# Designing a minibinder for an Acinetobacter DUF4222 domain-containing protein

Our target is a DUF4222 domain-containing protein from Acinetobacter.

Target sequence: MLEQSEKYDFLIGDVVVLTKQCRNFYSNDLFEIKGKATQRLWSIKSSNHLIIVATNEIRSASVAELQAKRRLTKAEQALAEVS

Starting binder: SLEEFLEKLVDDLINNFEKRERRERNFERLVQQIRERMSEEYEEDEIERAIAKAKVRFAEKLREKEEEES

Computed backbone of the complex, before any changes:
Amino acid sequence: MLEQSEKYDFLIGDVVVLTKQCRNFYSNDLFEIKGKATQRLWSIKSSNHLIIVATNEIRSASVAELQAKRRLTKAEQALAEVS
Amino acid sequence: SLEEFLEKLVDDLINNFEKRERRERNFERLVQQIRERMSEEYEEDEIERAIAKAKVRFAEKLREKEEEES
């Protein structure tokens, strides 16, 4: 199994959430990617925060998260998929 | 460039947050993140020069925005 077949690239405007690898900042906000600082660093913005994160500190928001307007736990996402 | 990236961040801070205190708090956090995260890719003097220019831009844009909102 390949974790990813190519380096995961985000685009300006993509909606993302923070992953567990983001250890020094905690938020369940949905963030929009605003820019790329380096090959591995991104600026992202929510209504509350503008922060810089690494690629492994974000992932795309799921459909359930877009509907809920926040990051969901693994259990919450599993529940949303059943319903 | 780092300078151009920080210019865009300053503009985003000014345009996307309404209160001065929020703009200042987010800017302080960003400066700290730049120092911490960019040291592998940029020299320290280059980082500090870009931060200094960003601070001037932030002060200018903050003043302009407050006049628009008064």

Every structure and binding effect here comes from computation, and none from measurement.

## Helices 1 and 2

We begin with three binder substitutions: F to L at position 5, D to N at 12 and Q to K at 33. F5 rests on target K36, A37 and S43, D12 grazes target K34 and L50, and Q33 lies against target I51 and I52, hydrogen-bonding to the I52 backbone. If these are made, predicted binding is far worse. No reliable complex emerges, and we cannot single out a cause.

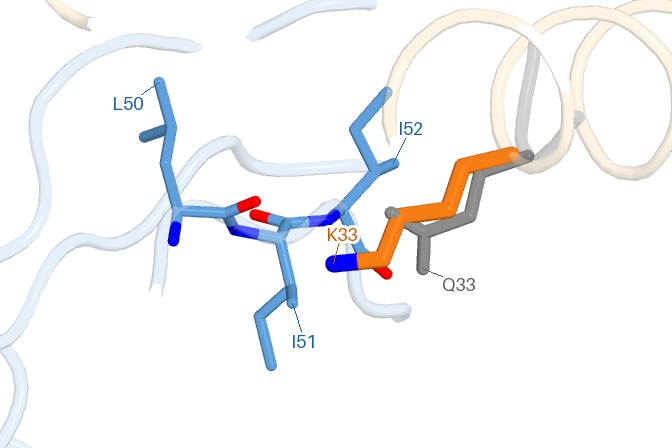
Q to K at 33, overlaid on the earlier pose near target L50, I51 and I52, with the old side chain gray, the new orange and the target blue. In every panel, a dashed line is a polar contact in that particular model; some don't hold up in repeat predictions, and the text doesn't count them.

Next is M to E at 38, where the methionine touches target A37 and L41. After this substitution, the binder is predicted to bind more loosely. Glutamate keeps L41 but loses A37, and its charge probably suits this nonpolar patch poorly.

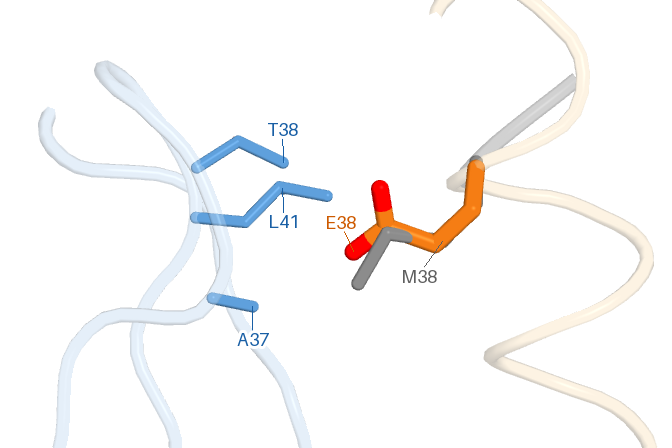
M to E at 38, beside target A37, T38 and L41.

Now take I to W at 34, M to Y at 38 and E to Y at 41. I34 touches target I52, M38 covers target A37 and L41, and E41 meets target T38 and forms a salt bridge with target R40. This sequence is predicted to bind far more loosely. Its placement is uncertain, perhaps because the added rings crowd the interface.

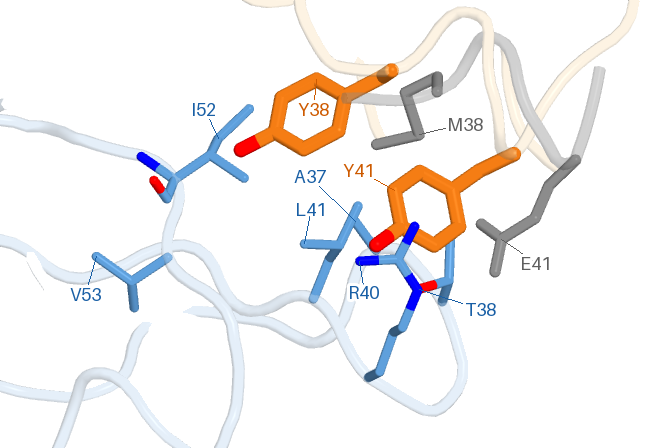
Tyrosines at 38 and 41, overlaid on the earlier pose near target A37, T38, R40 and L41.

Consider F to Y at 5, N to M at 16 and L to F at 30. F5 sits by target K36, A37 and S43, N16 by target K45, and L30 on target L50, I51 and I52. If we make these, the binder is expected to bind worse. Y5 hydrogen-bonds to target S43 and M16 reaches target L50, but F30 loses I51 and binder F17 leaves target H49 and L50. The losses may outweigh the gains.

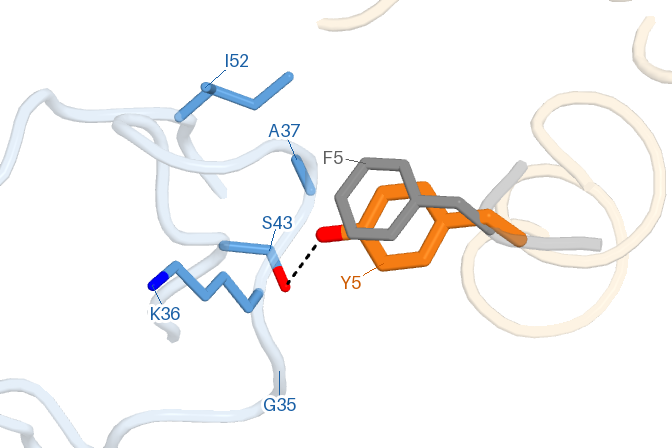
F to Y at 5, near target K36, A37 and S43.

## Around target L50 and I52

Here we have L to F at 13, Q to G at 33 and E to D at 41. L13 touches target L50, Q33 bonds to the target I52 backbone, and E41 pairs with target R40. After these substitutions, computed binding is far looser, and no dependable pose appears. Glycine removes the bonding side chain and tends to weaken helices, which could contribute.

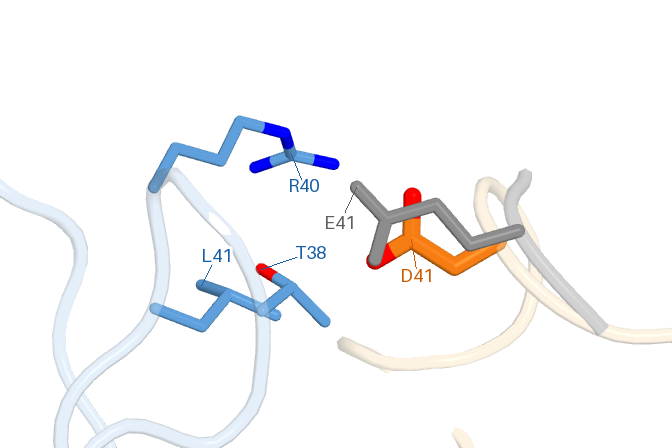
E to D at 41, overlaid on the earlier pose near target T38, R40 and L41.

Another mutant has N to L at 16, L to W at 30 and E to D at 40. The originals meet target K45, target L50 through I52, and target R40, respectively. This sequence binds far more loosely in the prediction, without a credible pose. Tryptophan may be too large at 30, though it is not tested alone.

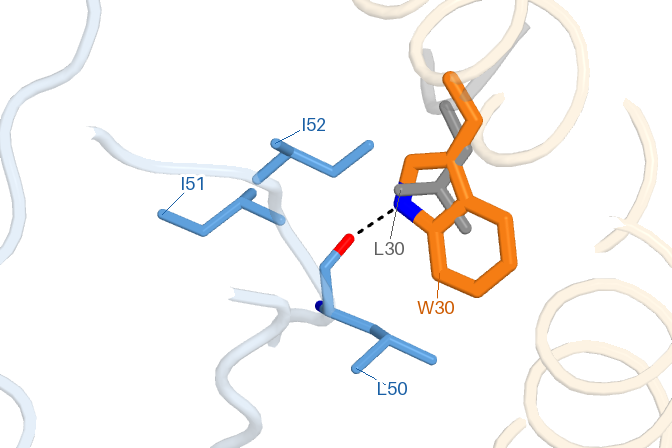
L to W at 30, beside target L50, I51 and I52.

We pair L to W at 30 with N to H at 26 and R to W at 37. L30 covers target L50 through I52, N26 bonds to the L50 backbone, and R37 touches target L41 and I52 while salt-bridging to target E57. If these are made, expected binding is far worse. The complex is again unresolved, consistent with crowding or lost polar contacts.

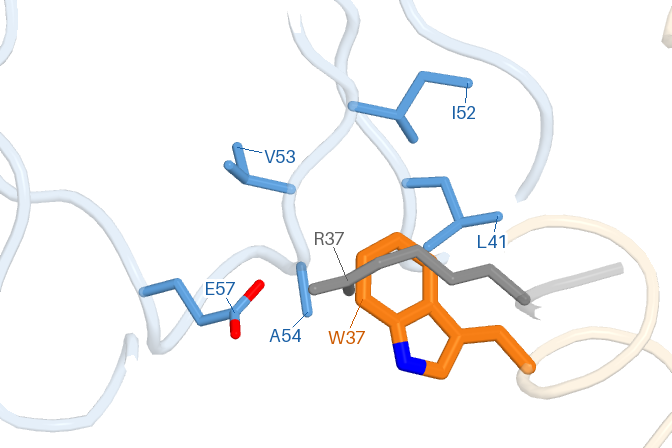
R to W at 37, near target L41, I52 and E57.

Now come F to K at 5, L to F at 9 and N to S at 26. F5 lies on target K36, A37 and S43, while L9 touches target L50 and N26 bonds to its backbone. After these, the binder is expected to bind more loosely. F9 reaches target A37, S43 and I52, but K5 makes only faint contact and S26 lacks the backbone bond. Binder F17 and L30 also lose L50, so reduced contact there is a plausible cause.

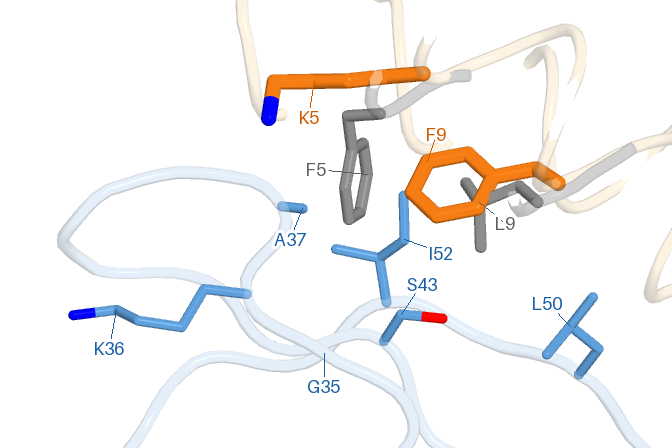
F to K at 5 and L to F at 9, near target A37, S43, L50 and I52.

Take F to T at 17, Q to L at 33 and E to Q at 40. F17 lies across target N48, H49 and L50, Q33 bonds to target I52, and E40 pairs with target R40. The sequence containing these is predicted to bind far more loosely. No trustworthy pose remains, and each substitution removes potentially useful chemistry: a ring, a hydrogen-bonding group or a charge.

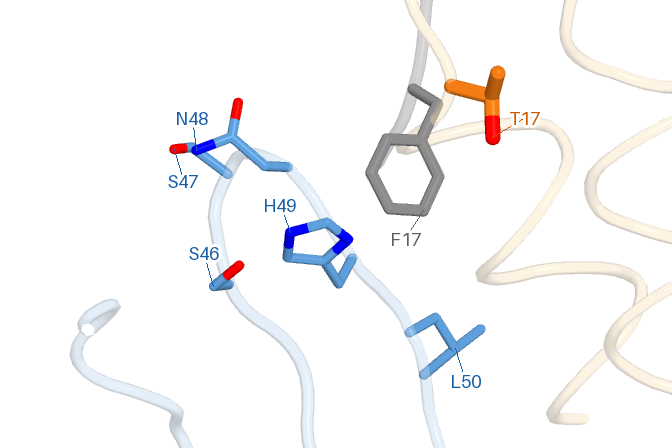
F to T at 17, near target N48, H49 and L50.

Next are L to N at 30, Q to R at 33 and E to Q at 41. L30 and Q33 share target I51 and I52, and E41 pairs with target R40. If we make these, the binder is expected to bind about equally well. N30 bonds to the backbone of target L50 and I52. R33 bonds to the backbone of target R23 and I52 and salt-bridges to target E57. These gains may offset the salt bridge lost at 41. We keep the starting design as the template, our running best.

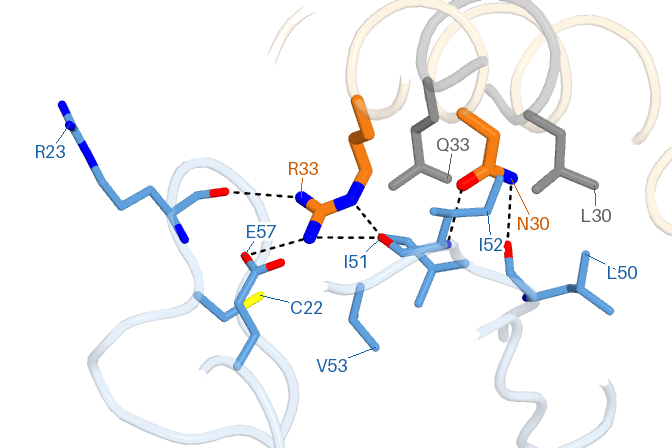
Q to R at 33 and L to N at 30, near target R23, L50, I52 and E57.

## The end of helix 2

We turn to R to Y at 37, M to F at 38 and S to Q at 70. R37 touches target L41 and I52 and pairs with target E57, M38 meets target A37 and L41, and S70 has no lasting contact. After these substitutions, the binder is predicted to bind tighter. Y37 keeps the packing and hydrogen-bonds to E57, F38 adds target T38, and Q70 stays free. The rings probably cover this patch more fully, though we cannot divide the credit. All three substitutions enter the template.

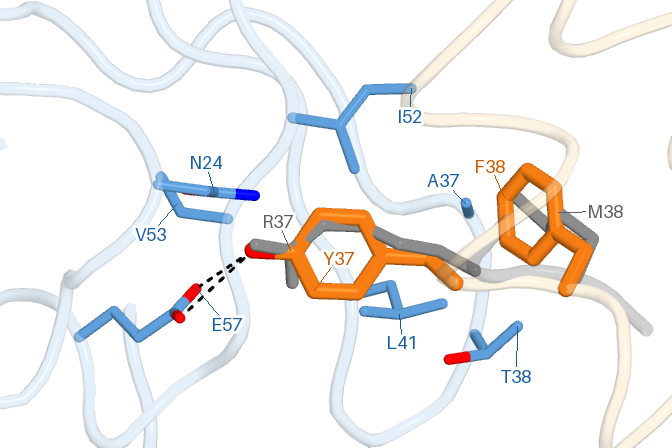
R to Y at 37 and M to F at 38, near target A37, T38, L41, I52 and E57.

On that template we try K to P at 8, F to Y at 38 and E to R at 41. K8 grazes target K34 and G35, F38 covers target A37, T38 and L41, and E41 touches T38. This sequence is predicted to bind far more loosely, with no settled pose. Proline could disrupt helix 1, the hydroxyl could suit the patch poorly, and arginine could repel target R40.

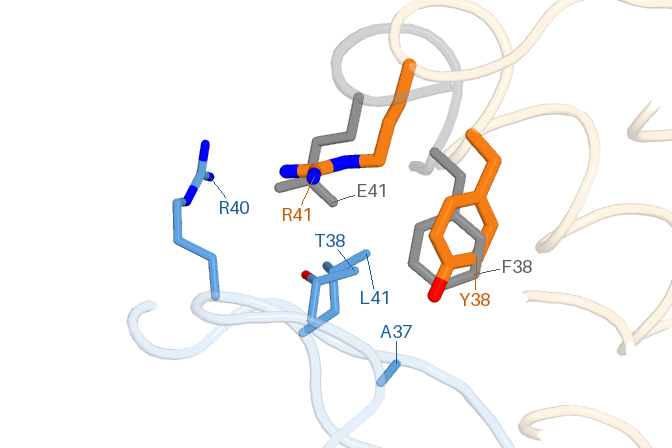
F to Y at 38 and E to R at 41, near target A37, T38, R40 and L41.

## Helix 1 and its neighboring loop

Now we make L to S at 13, where leucine touches target L50. If this is made, predicted binding is better. Serine only brushes L50, but binder D12 now meets it, and binder N16 bonds to the target S46 backbone. The smaller side chain may let the helix settle differently, even though binder K8 approaches the like-charged target K34. We carry S13 forward.

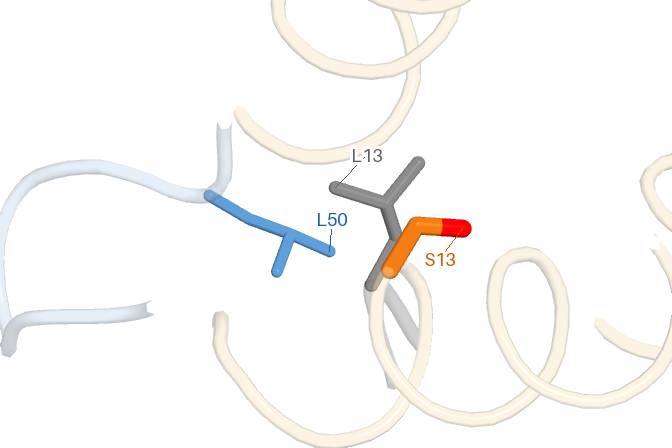
L to S at 13, beside target L50.

We revisit F to T at 17, this time alone. The ring spans target N48, H49 and L50. After this substitution, the binder is expected to bind far more loosely. No convincing complex forms, suggesting that threonine is too small to replace the ring's packing.

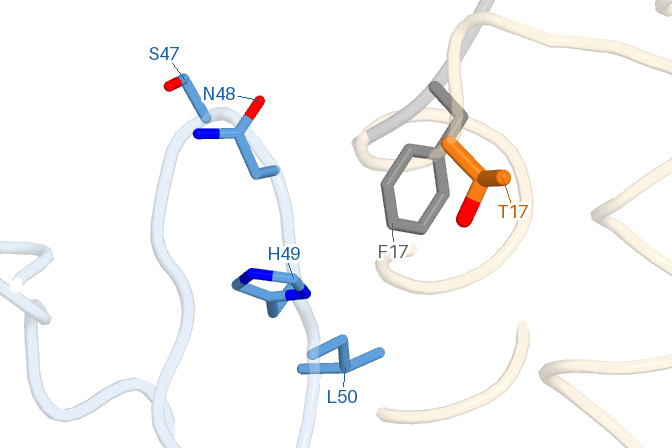
F to T at 17, near target S47, N48, H49 and L50.

Then comes K to Y at 8, where lysine sits near the similarly charged target K34. The sequence containing it is computed to bind far more loosely. Y8 finds no stable contact, and binder N16 loses a bond to the target H49 backbone. These contacts do little to explain so large a drop.

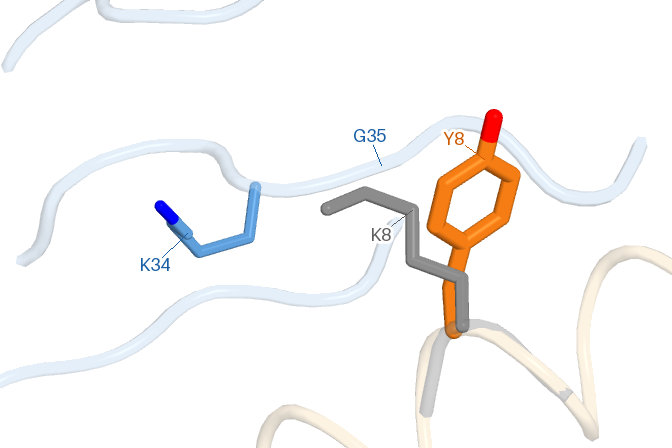
K to Y at 8, near target K34 and G35.

Consider N to S at 16, R to K at 22 and K to Q at 65. N16 bonds to the backbone of target S46 and H49, R22 bonds to that of target N48, and K65 has no steady contact. If these are made, the binder is expected to bind better. S16 trades its backbone bonds for contact with target K45, K22 keeps its bond and nestles against N48, and Q65 remains free. Binder Y37 also gains target V53. Closer packing may help, but no substitution is isolated. We keep all three.

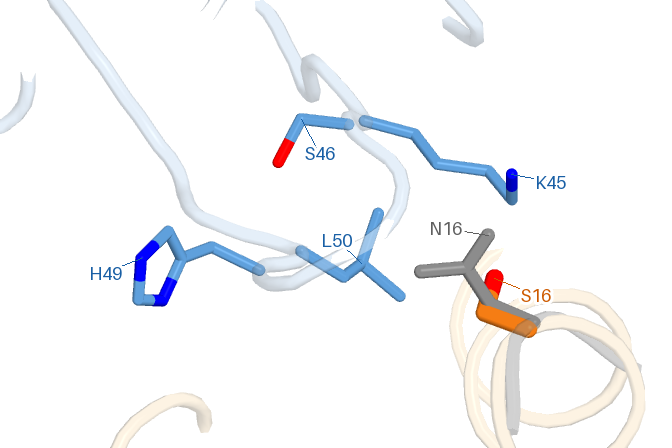
N to S at 16, near target K45, S46, H49 and L50.

## What the target favors

That last mutant is our best, with a confidently modelled interface and far better predicted binding than the start.

Final binder: SLEEFLEKLVDDSINSFEKREKRERNFERLVQQIREYFSEEYEEDEIERAIAKAKVRFAEKLREQEEEEQ

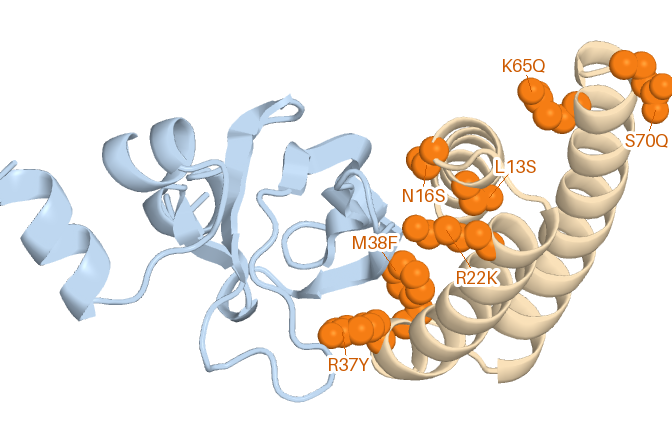
The final complex, with the target pale blue, the binder pale orange and the substituted side chains as orange spheres.

The predictions favor nonpolar cover along target L50 through I52, supplied by binder L9 and L30, with hydrogen bonds to the target backbone from binder K22, N26 and Q33. A polar pair, N30 with R33, also appears tolerable. Aromatic rings carry the flanks: binder F5 by target K36 and A37, F17 by target N48 through L50, F38 on target A37 and L41, and Y37 over target L41 and I52 with its hydroxyl toward target E57. At binder position 13, small serine is preferred to leucine.

The clearest things to avoid in the binder are threonine at 17, tyrosine at 8 and glutamate at 38. Large rings at 30 and tyrosine at 38 also fare poorly in the predictions, though only ever alongside other substitutions.